# Nanobody variants against a Halomonadaceae nucleotidyltransferase domain protein

The target was a polymerase beta nucleotidyltransferase domain-containing protein from Halomonadaceae.

Target sequence: MTFGLPQEALSDIRQVLASTPGVEKVLIYGSRAKGTSRAGSDIDLVLFGKITDVDLSRLLDRLDQLNTPYLFDIIRYDEIDSDALLDHISRVGQRFDVDMANTSRSAAGPTQPHRD

Starting nanobody (numbered sequentially, not by an antibody scheme): QLQLVESGGGLVQAGGSLRLSCTASGSWFLMGWFRQGPGKEREFVAYILRSSGDTYYADSVKGRFTISRDNAKNTLYLQMNSLKSEDTAVYYCAAISRDPSSDGTVWGKGTRVTVSS

A model of the two together, with the target as the first chain:
Amino acid sequence: MTFGLPQEALSDIRQVLASTPGVEKVLIYGSRAKGTSRAGSDIDLVLFGKITDVDLSRLLDRLDQLNTPYLFDIIRYDEIDSDALLDHISRVGQRFDVDMANTSRSAAGPTQPHRD
Amino acid sequence: QLQLVESGGGLVQAGGSLRLSCTASGSWFLMGWFRQGPGKEREFVAYILRSSGDTYYADSVKGRFTISRDNAKNTLYLQMNSLKSEDTAVYYCAAISRDPSSDGTVWGKGTRVTVSS
């Protein structure tokens, strides 16, 4: 498990993020980034890049369609207006949008099956 | 890989001023300053967002510290005025890098500021 998430959920969420226009980097924060999460903990994400309101709305819809038991708390970095949140993300934020593909498992190229 | 190099620390009397600099070797989404006083946890001081230029300050430094940047030199500044003994700390430059391979926050090595009373 990574961030207290099953590999299938992690893979599905990452794929939705990777397909969302304007997303350049995603950090996870909160209890899942600190390693203190419980089964019902939210998935707290900050998105970096230039993401429109329309594309954010589509992202949220696609996450809902994954039919996971998780609640998402998603913010774009340029809308953070709290020094406490900036402090928190800087201390505990971890890269979430990692390509987990292993180049040794199949043919050449950057695309790989992944599992955590 | 993004590298951060701080400078400008030193010894100053209470009520005095210092200016810290941080030069970045690459592109970033946000940069700022944290500090760690003796026996304390590292705490937020200030941030600036690359895209908007918006600035954010910890309550303890509002009105006394000013964050700014020189884009041509890829350098961030922290102007510290009306310094207090409580401002004594190692000051760390921090950035969220645009480099897709960078994990989390990139930290500089720090520069020491000592405020004597």
């Amino acid at each position: 498990m990574t961030f207290g998430l099953p590999q299938e959920a992690l893979s599905d969420i990452r794929q939705v993020l990777a397909s969302t226009p304007g997303v350049e980097k995603v950090l996870i924060y909160g209890s899942r980034a600190k390693g203190t999460s419980r089964a019902g903990s939210d998935i707290d994400l900050v998105l970096f890049g230039k993401i429109t309101d329309v594309d954010l709305s589509r992202l949220l819809d696609r996450l809902d369609q994954l039919n996971t038991p998780y609640l998402f708390d998603i913010i774009r970095y340029d809308e953070i207006d709290s020094d406490a949140l900036l402090d928190h993300i800087s201390r505990v934020g971890q890269r979430f949008d990692v390509d987990m593909a292993n180049t040794s498992r199949s043919a050449a190229g950057p695309t790989q099956p992944h599992r955590d | 890989q993004l590298q951060l190099v701080e400078s400008g620390g030193g010894l100053v009397q209470a009520g005095g001023s210092l200016r810290l600099s941080c030069t970045a070797s690459g592109s970033w989404f946000l940069m700022g300053w944290f500090r760690q006083g003796p026996g304390k946890e590292r705490e937020f001081v200030a941030y600036i967002l690359r895209s908007s230029g918006d600035t954010y300050y910890a309550d303890s430094v509002k009105g006394r510290f000013t964050i700014s940047r020189d884009n041509a030199k890829n350098t961030l500044y922290l102007q510290m005025n009306s310094l207090k003994s409580e401002d004594t700390a190692v000051y760390y430059c921090a950035a969220i890098s645009r480099d897709p391979s960078s994990d989390g926050t990139v930290w500089g090595k720090g520069t020491r500021v000592t405020v004597s009373s």

Every structure and binding outcome here came from computation, not experiment.

Trial 1. F29→R/T105→Q was predicted to be strongly deleterious. In the starting design, F29 in the binder's CDR1 loop lay against target E24, K25, F48 and Y77, while T105 in CDR3 hydrogen-bonded to the backbone of target S90. The variant could not be placed reliably. Arginine may suit the partly aromatic patch poorly, but either change could have been responsible.

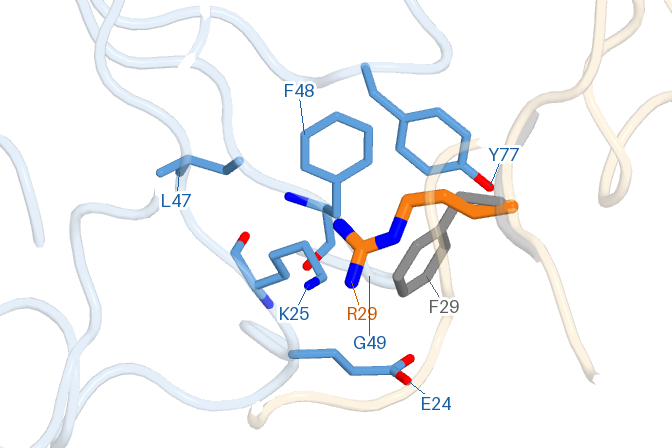
F29→R overlaid on the earlier pose near target E24, K25, F48 and Y77, with the old side chain gray, the new one orange and target residues blue. These views use one predicted model apiece and draw its polar contacts as dashes; a bond that most other predictions lack is treated as absent in the text.

Trial 2. With S97→I, predicted affinity fell sharply. Binder S97, in CDR3, had formed a backbone hydrogen bond with K25 on a target strand, and no dependable pose remained. Isoleucine has the same backbone groups, so its branched bulk was the likelier problem.

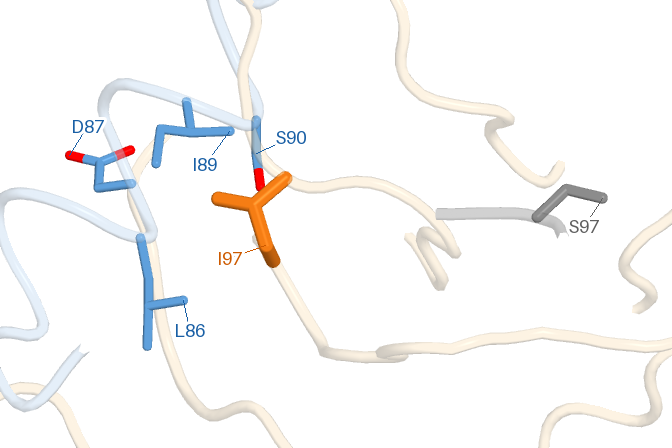
S97→I overlaid on the earlier pose, with target L86, D87, I89 and S90.

Trial 3. Y56→I/I96→V sent computed binding far down. Binder Y56 had hydrogen-bonded to the backbone of target I80 and rested on I80, D81 and L86, while binder I96 covered target L27 and F48. Both replacements were smaller, and one removed a hydroxyl, but without a trustworthy complex or single changes their effects could not be separated.

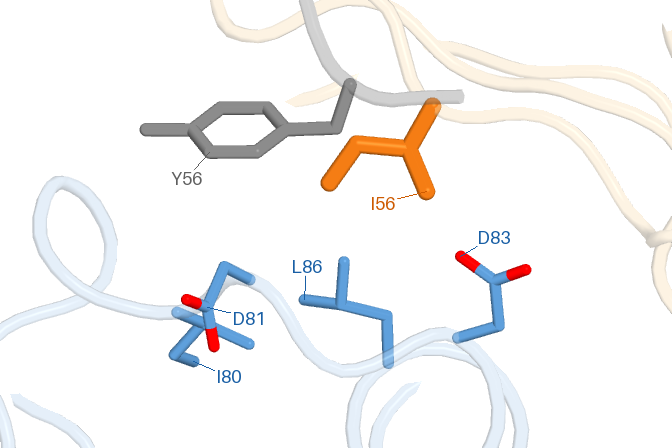
Y56→I beside target I80, D81, D83 and L86.

Trial 4. F29→R/Y56→E/S102→W was expected to reduce affinity greatly. It removed aromatic rings from the interface and enlarged binder S102, which had made a backbone hydrogen bond to target K25. The new pose was uncertain. Repulsion between the added glutamate and target D81 and D83 was one possible cause.

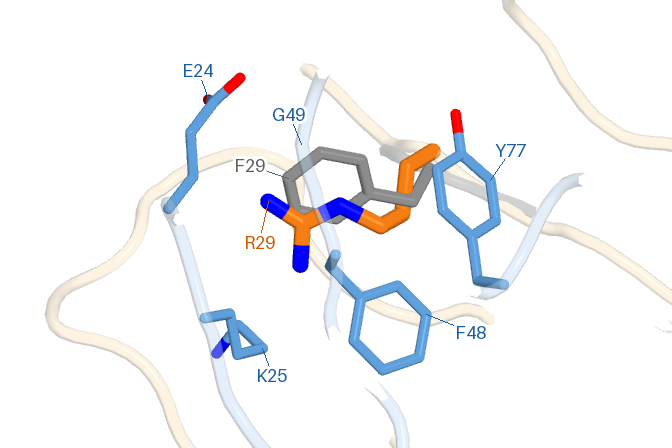
F29→R overlaid on the earlier pose, with target E24, K25, F48 and Y77.

Trial 5. Y47→L lowered predicted affinity. At the edge of CDR2, the tyrosine had touched L86 and S90 on a target helix and hydrogen-bonded to S90. Leucine reached only L86, and binder L49 also lost contact with target D78. The shorter reach and missing hydroxyl plausibly explained the decline.

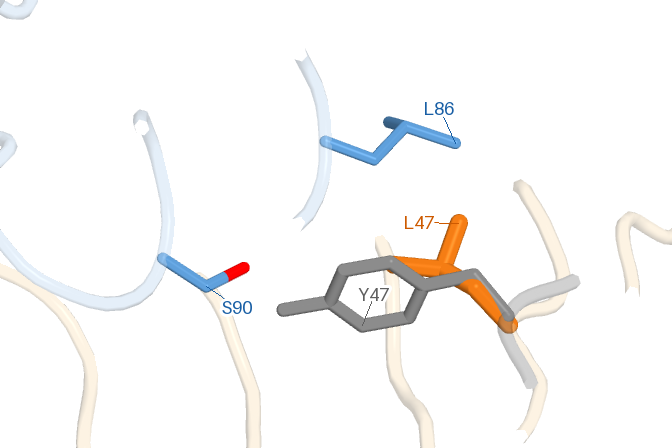
Y47→L beside target L86 and S90.

Trial 6. L30→I/Y47→L/S102→D was predicted to be beneficial and replaced the start as the working design. Binder L30 had only grazed the target, whereas I30 settled against target F48 and Y77. Binder L47 again touched only target L86, and D102 kept the backbone bond to target K25. Since Y47→L alone had been unfavorable, the gain probably involved the other changes. Isoleucine's closer fit was a candidate, though it was not isolated.

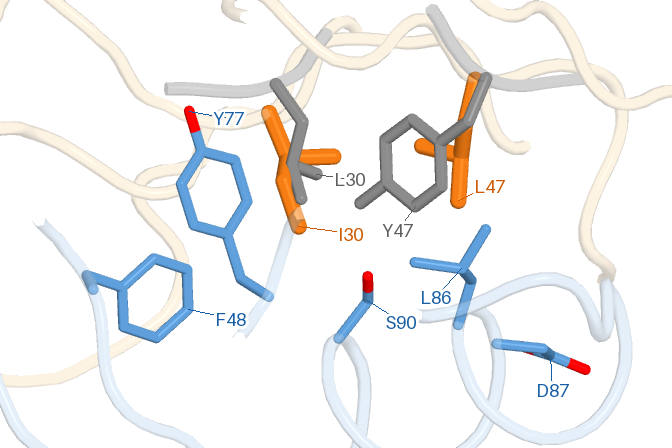
L30→I/Y47→L among target F48, Y77, L86, D87 and S90.

Trial 7. Computed binding went up with R98→A, which was carried forward. The CDR3 arginine had formed a salt bridge with target E24. Alanine made no lasting contact, but binder L49 gained packing against target L86. A salt bridge may fail to repay the cost of desolvating and ordering a long side chain, which could have been the case here.

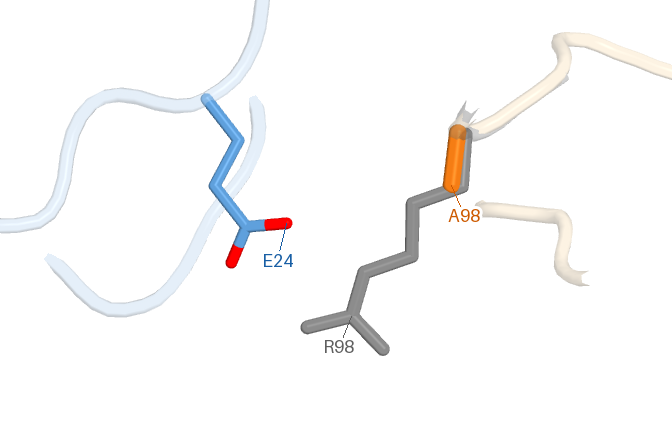
R98→A near target E24.

Trial 8. I30→E/R50→L/P100→K caused a steep fall in predicted affinity, with no reliable pose. Binder I30 had sat on target F48 and Y77, R50 had merely brushed Y77, and P100 had made a backbone hydrogen bond to target R95. Burying a charge against aromatic rings at position 30 seemed costly, although the other changes may have contributed.

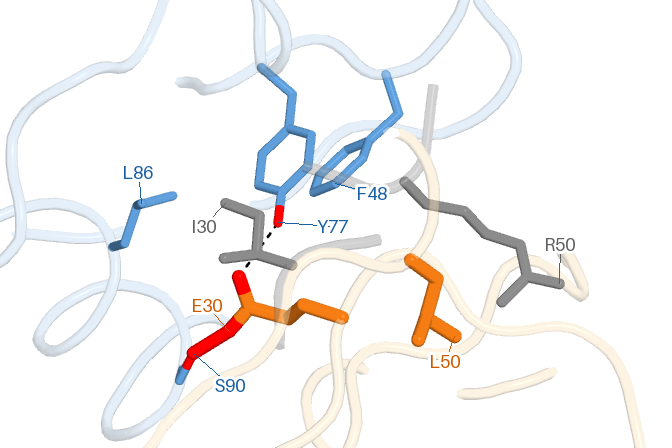
I30→E/R50→L with target F48, Y77, L86 and S90.

Trial 9. D54→S was expected to reduce affinity. Neither side chain at this CDR2 position touched the target consistently, so the contacts did not explain the result.

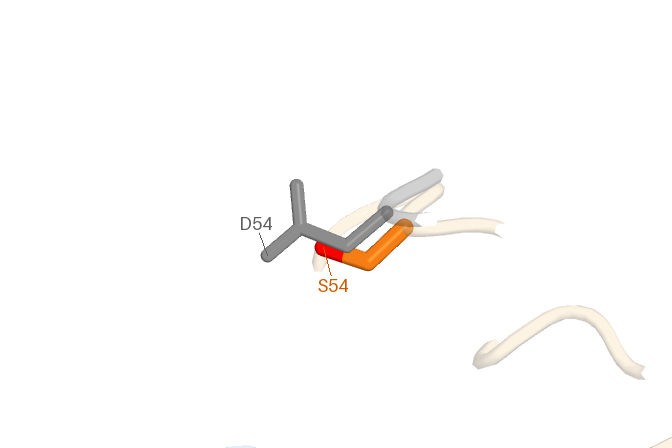
D54→S, with no target residue close enough to draw.

Trial 10. Under I30→V/L49→S/D54→S, computed binding went down markedly, and the binder's placement became uncertain. Valine trimmed the side chain facing target F48 and Y77, while serine removed the CDR2 leucine lying on target Y77 and L86. Lost hydrophobic surface may have added to the cost already seen for D54→S.

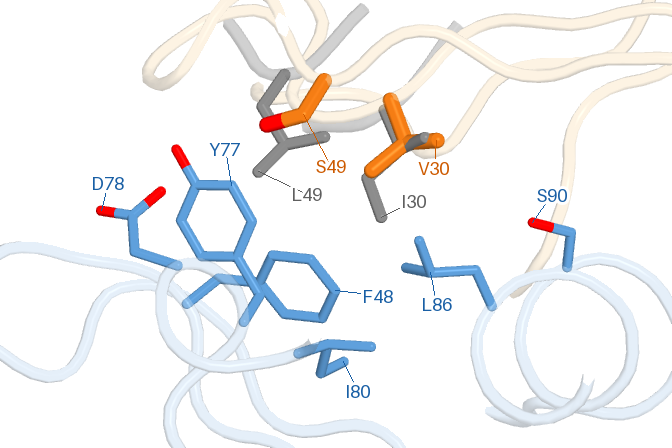
L49→S/I30→V with target F48, Y77, D78, I80 and L86.

Trial 11. L49→S alone was predicted to be strongly deleterious. Where leucine had pressed against target Y77 and L86, serine scarcely reached Y77 and D78. A new backbone bond from binder D102 to target R95 did not compensate. This single change suggested that position 49 needed nonpolar bulk, and it could have accounted for much of the loss in trial 10.

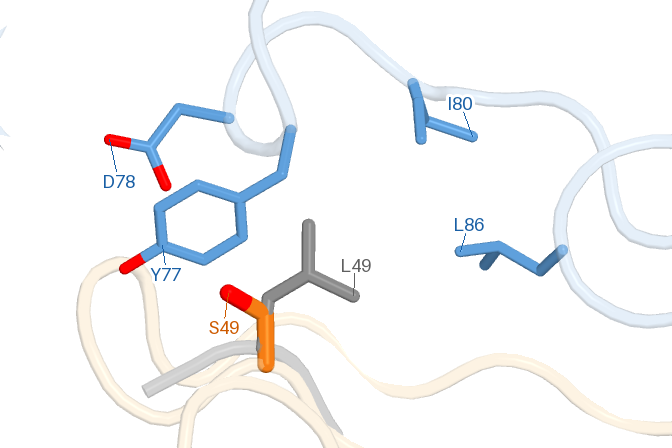
L49→S beside target Y77, D78, I80 and L86.

Trial 12. Predicted affinity fell a long way with Y56→M/P100→E/D103→Y. Binder E100 added packing on target M100, and Y103 reached target A101 and the backbone of M100 while staying on R95. However, binder M56 lost the hydrogen bond to target I80 and the contact with D83, and binder L49 came off target L86. Those losses may have outweighed the extra CDR3 contacts, though no single change could be blamed.

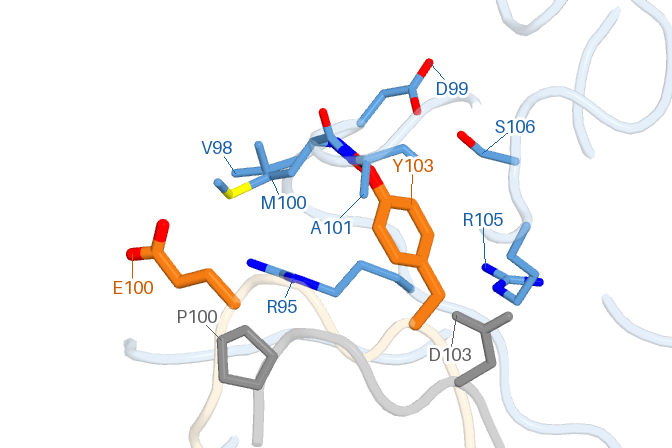
D103→Y/P100→E near target R95, V98, D99, M100 and A101.

Trial 13. P100→W was expected to enhance affinity and entered the working design. Proline's backbone bond to target R95 gave way to tryptophan packing across target R95, V98 and D99. Binder S101 picked up a backbone bond to R95, and F29 gained contact with target K25. The broad indole ring probably added useful surface while its neighbor took over the hydrogen bonding.

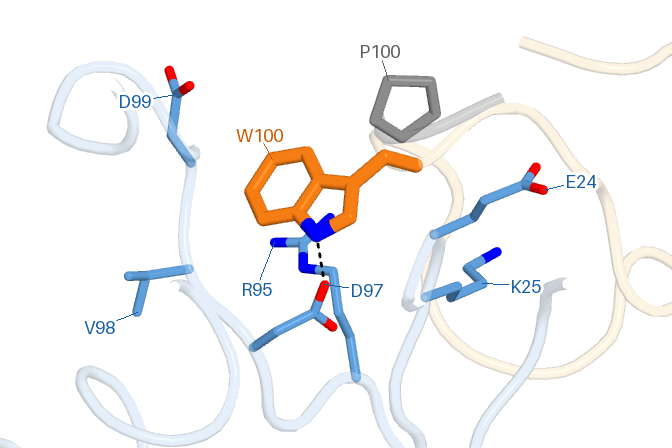
P100→W with target K25, R95, V98 and D99.

Trial 14. F29→L/W100→F/D103→Q drove computed binding sharply down and left no credible pose. The changes shrank the side chains facing the target's F48 and Y77 patch and its R95, V98 and D99 patch. They also neutralized binder D103, which had lain against target R95 and bonded to its backbone. Any of these could have mattered.

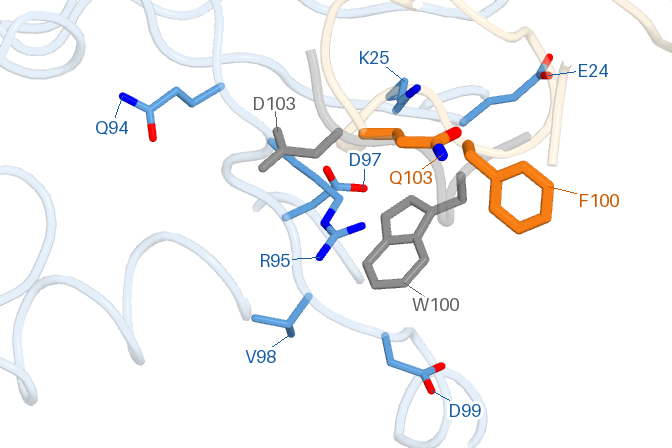
W100→F/D103→Q overlaid on the earlier pose, with target Q94, R95, V98 and D99.

Trial 15. D54→S, now in the W100 background, again lowered predicted affinity. Position 54 still had no stable target contact, and binder T105 even gained packing on target S90. The preference for aspartate recurred, but the contacts offered no reason for it.

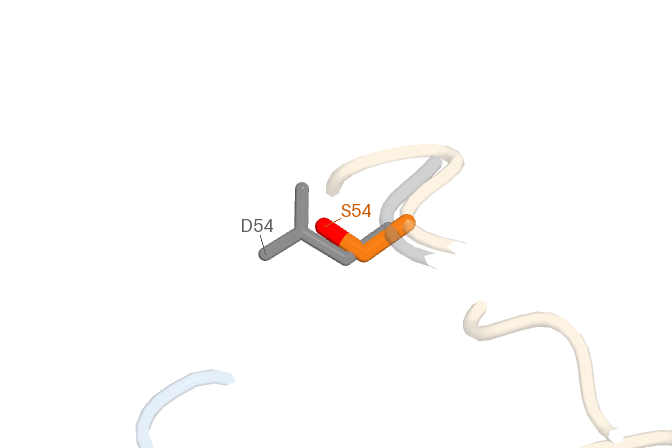
D54→S, with no target residue within drawing distance.

Trial 16. Predicted affinity rose with W100→P/T105→S, and both changes were kept. Proline recovered its backbone bond to target R95, and serine preserved threonine's bond to the backbone of target S90. Binder D102 gained a backbone bond to R95 and D103 reached target M100, while the contacts gained in trial 13 disappeared. This variant differed from the trial 7 design only by T105→S, which pointed to serine as the useful change. Removing a methyl group perhaps let CDR3 settle better.

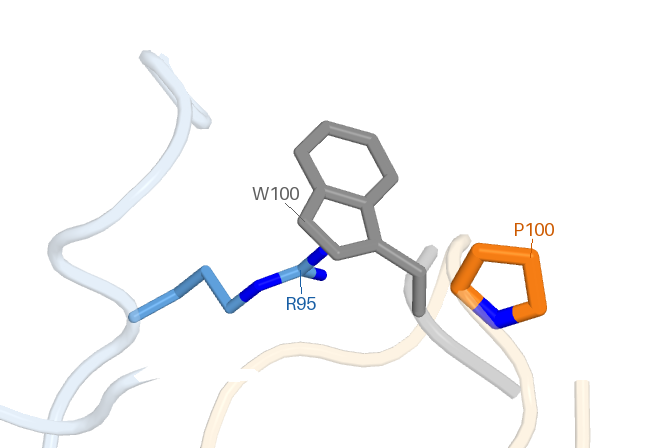
W100→P near target R95, with the old binder overlaid on the new pose.

Trial 17. A98→R was predicted to be deleterious. The salt bridge to target E24 returned and binder F34 gained contact with target R91, but binder D103 left target M100. As in trial 7, alanine was preferred, possibly because accommodating arginine cost the loop more than the ion pair returned.

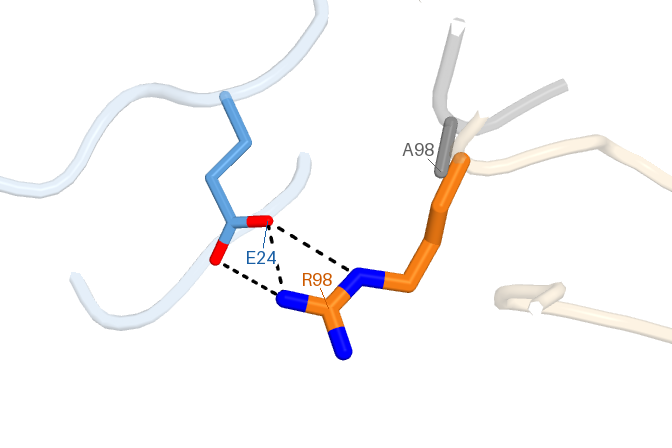
A98→R near target E24.

Trial 18. R50→G was predicted to be neutral, and the working design kept its arginine. Both residues only skimmed target Y77, suggesting that this CDR2 side chain contributed little.

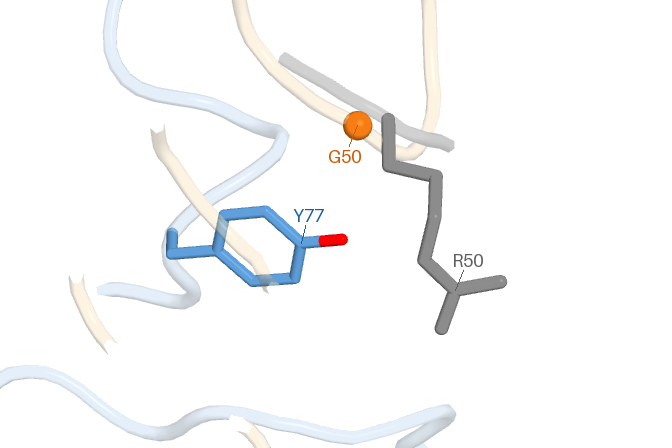
R50→G near target Y77.

Trial 19. With D102→W, computed binding went down steeply. Tryptophan kept the backbone bond to target R95 but lost the one to target K25. Binder D103 exchanged its bond to the R95 backbone for a salt bridge and lost target M100. The large ring probably disturbed the way CDR3 spanned K25 and R95.

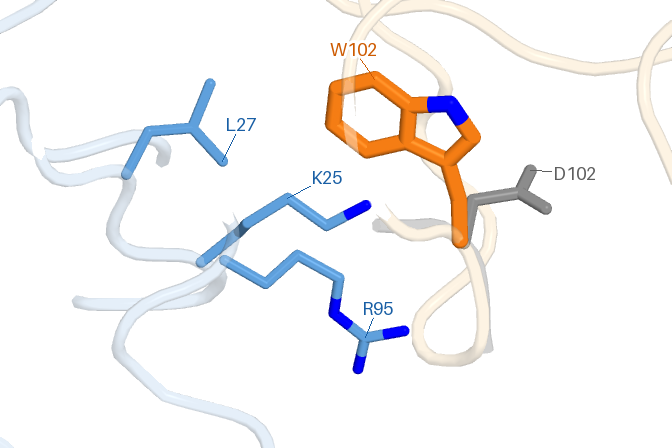
D102→W with target K25, L27 and R95.

The best design overall was the working design from trial 16, which carried L30→I/Y47→L/R98→A/S102→D/T105→S. Its predicted binding was far better than the start's, and its interface was modelled with confidence.

Final sequence: QLQLVESGGGLVQAGGSLRLSCTASGSWFIMGWFRQGPGKEREFVALILRSSGDTYYADSVKGRFTISRDNAKNTLYLQMNSLKSEDTAVYYCAAISADPSDDGSVWGKGTRVTVSS

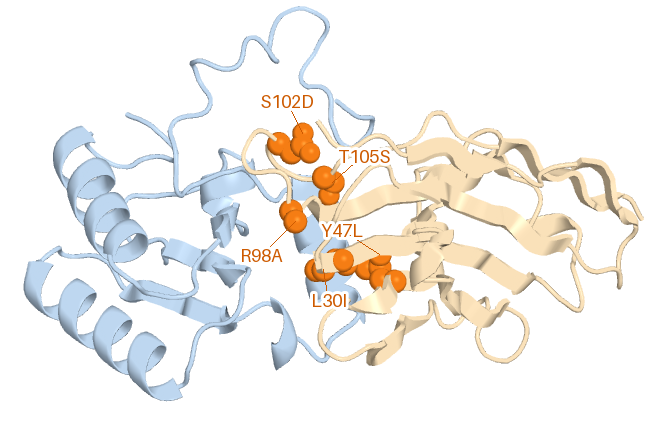
The whole final complex, with the target pale blue, the binder pale orange and side chains that differ from the start as orange spheres.

The predictions favored a binder that covered the target's L27, F48, Y77 and L86 with nonpolar side chains, here F29, I30, L47, L49 and I96. The evidence was clearest for L49, where serine alone was very costly. Binder Y56 combined aromatic packing with a hydrogen bond to the target I80 backbone, although it, like F29, I30 and I96, was changed only alongside other residues. Leucine at 47 was tolerated in combination, but tyrosine did better in the direct comparison.

In CDR3, the predictions favored a loop held by backbone hydrogen bonds to target K25, S90 and R95, with compact side chains: serine at 97 and 105, alanine at 98 and aspartate at 102. Position 100 accepted proline or tryptophan. The changes to avoid were added bulk at binder 97 or 102, arginine at 98 despite its salt bridge, serine at 49 or 54 and, less certainly, charged residues at 29, 30 or 56.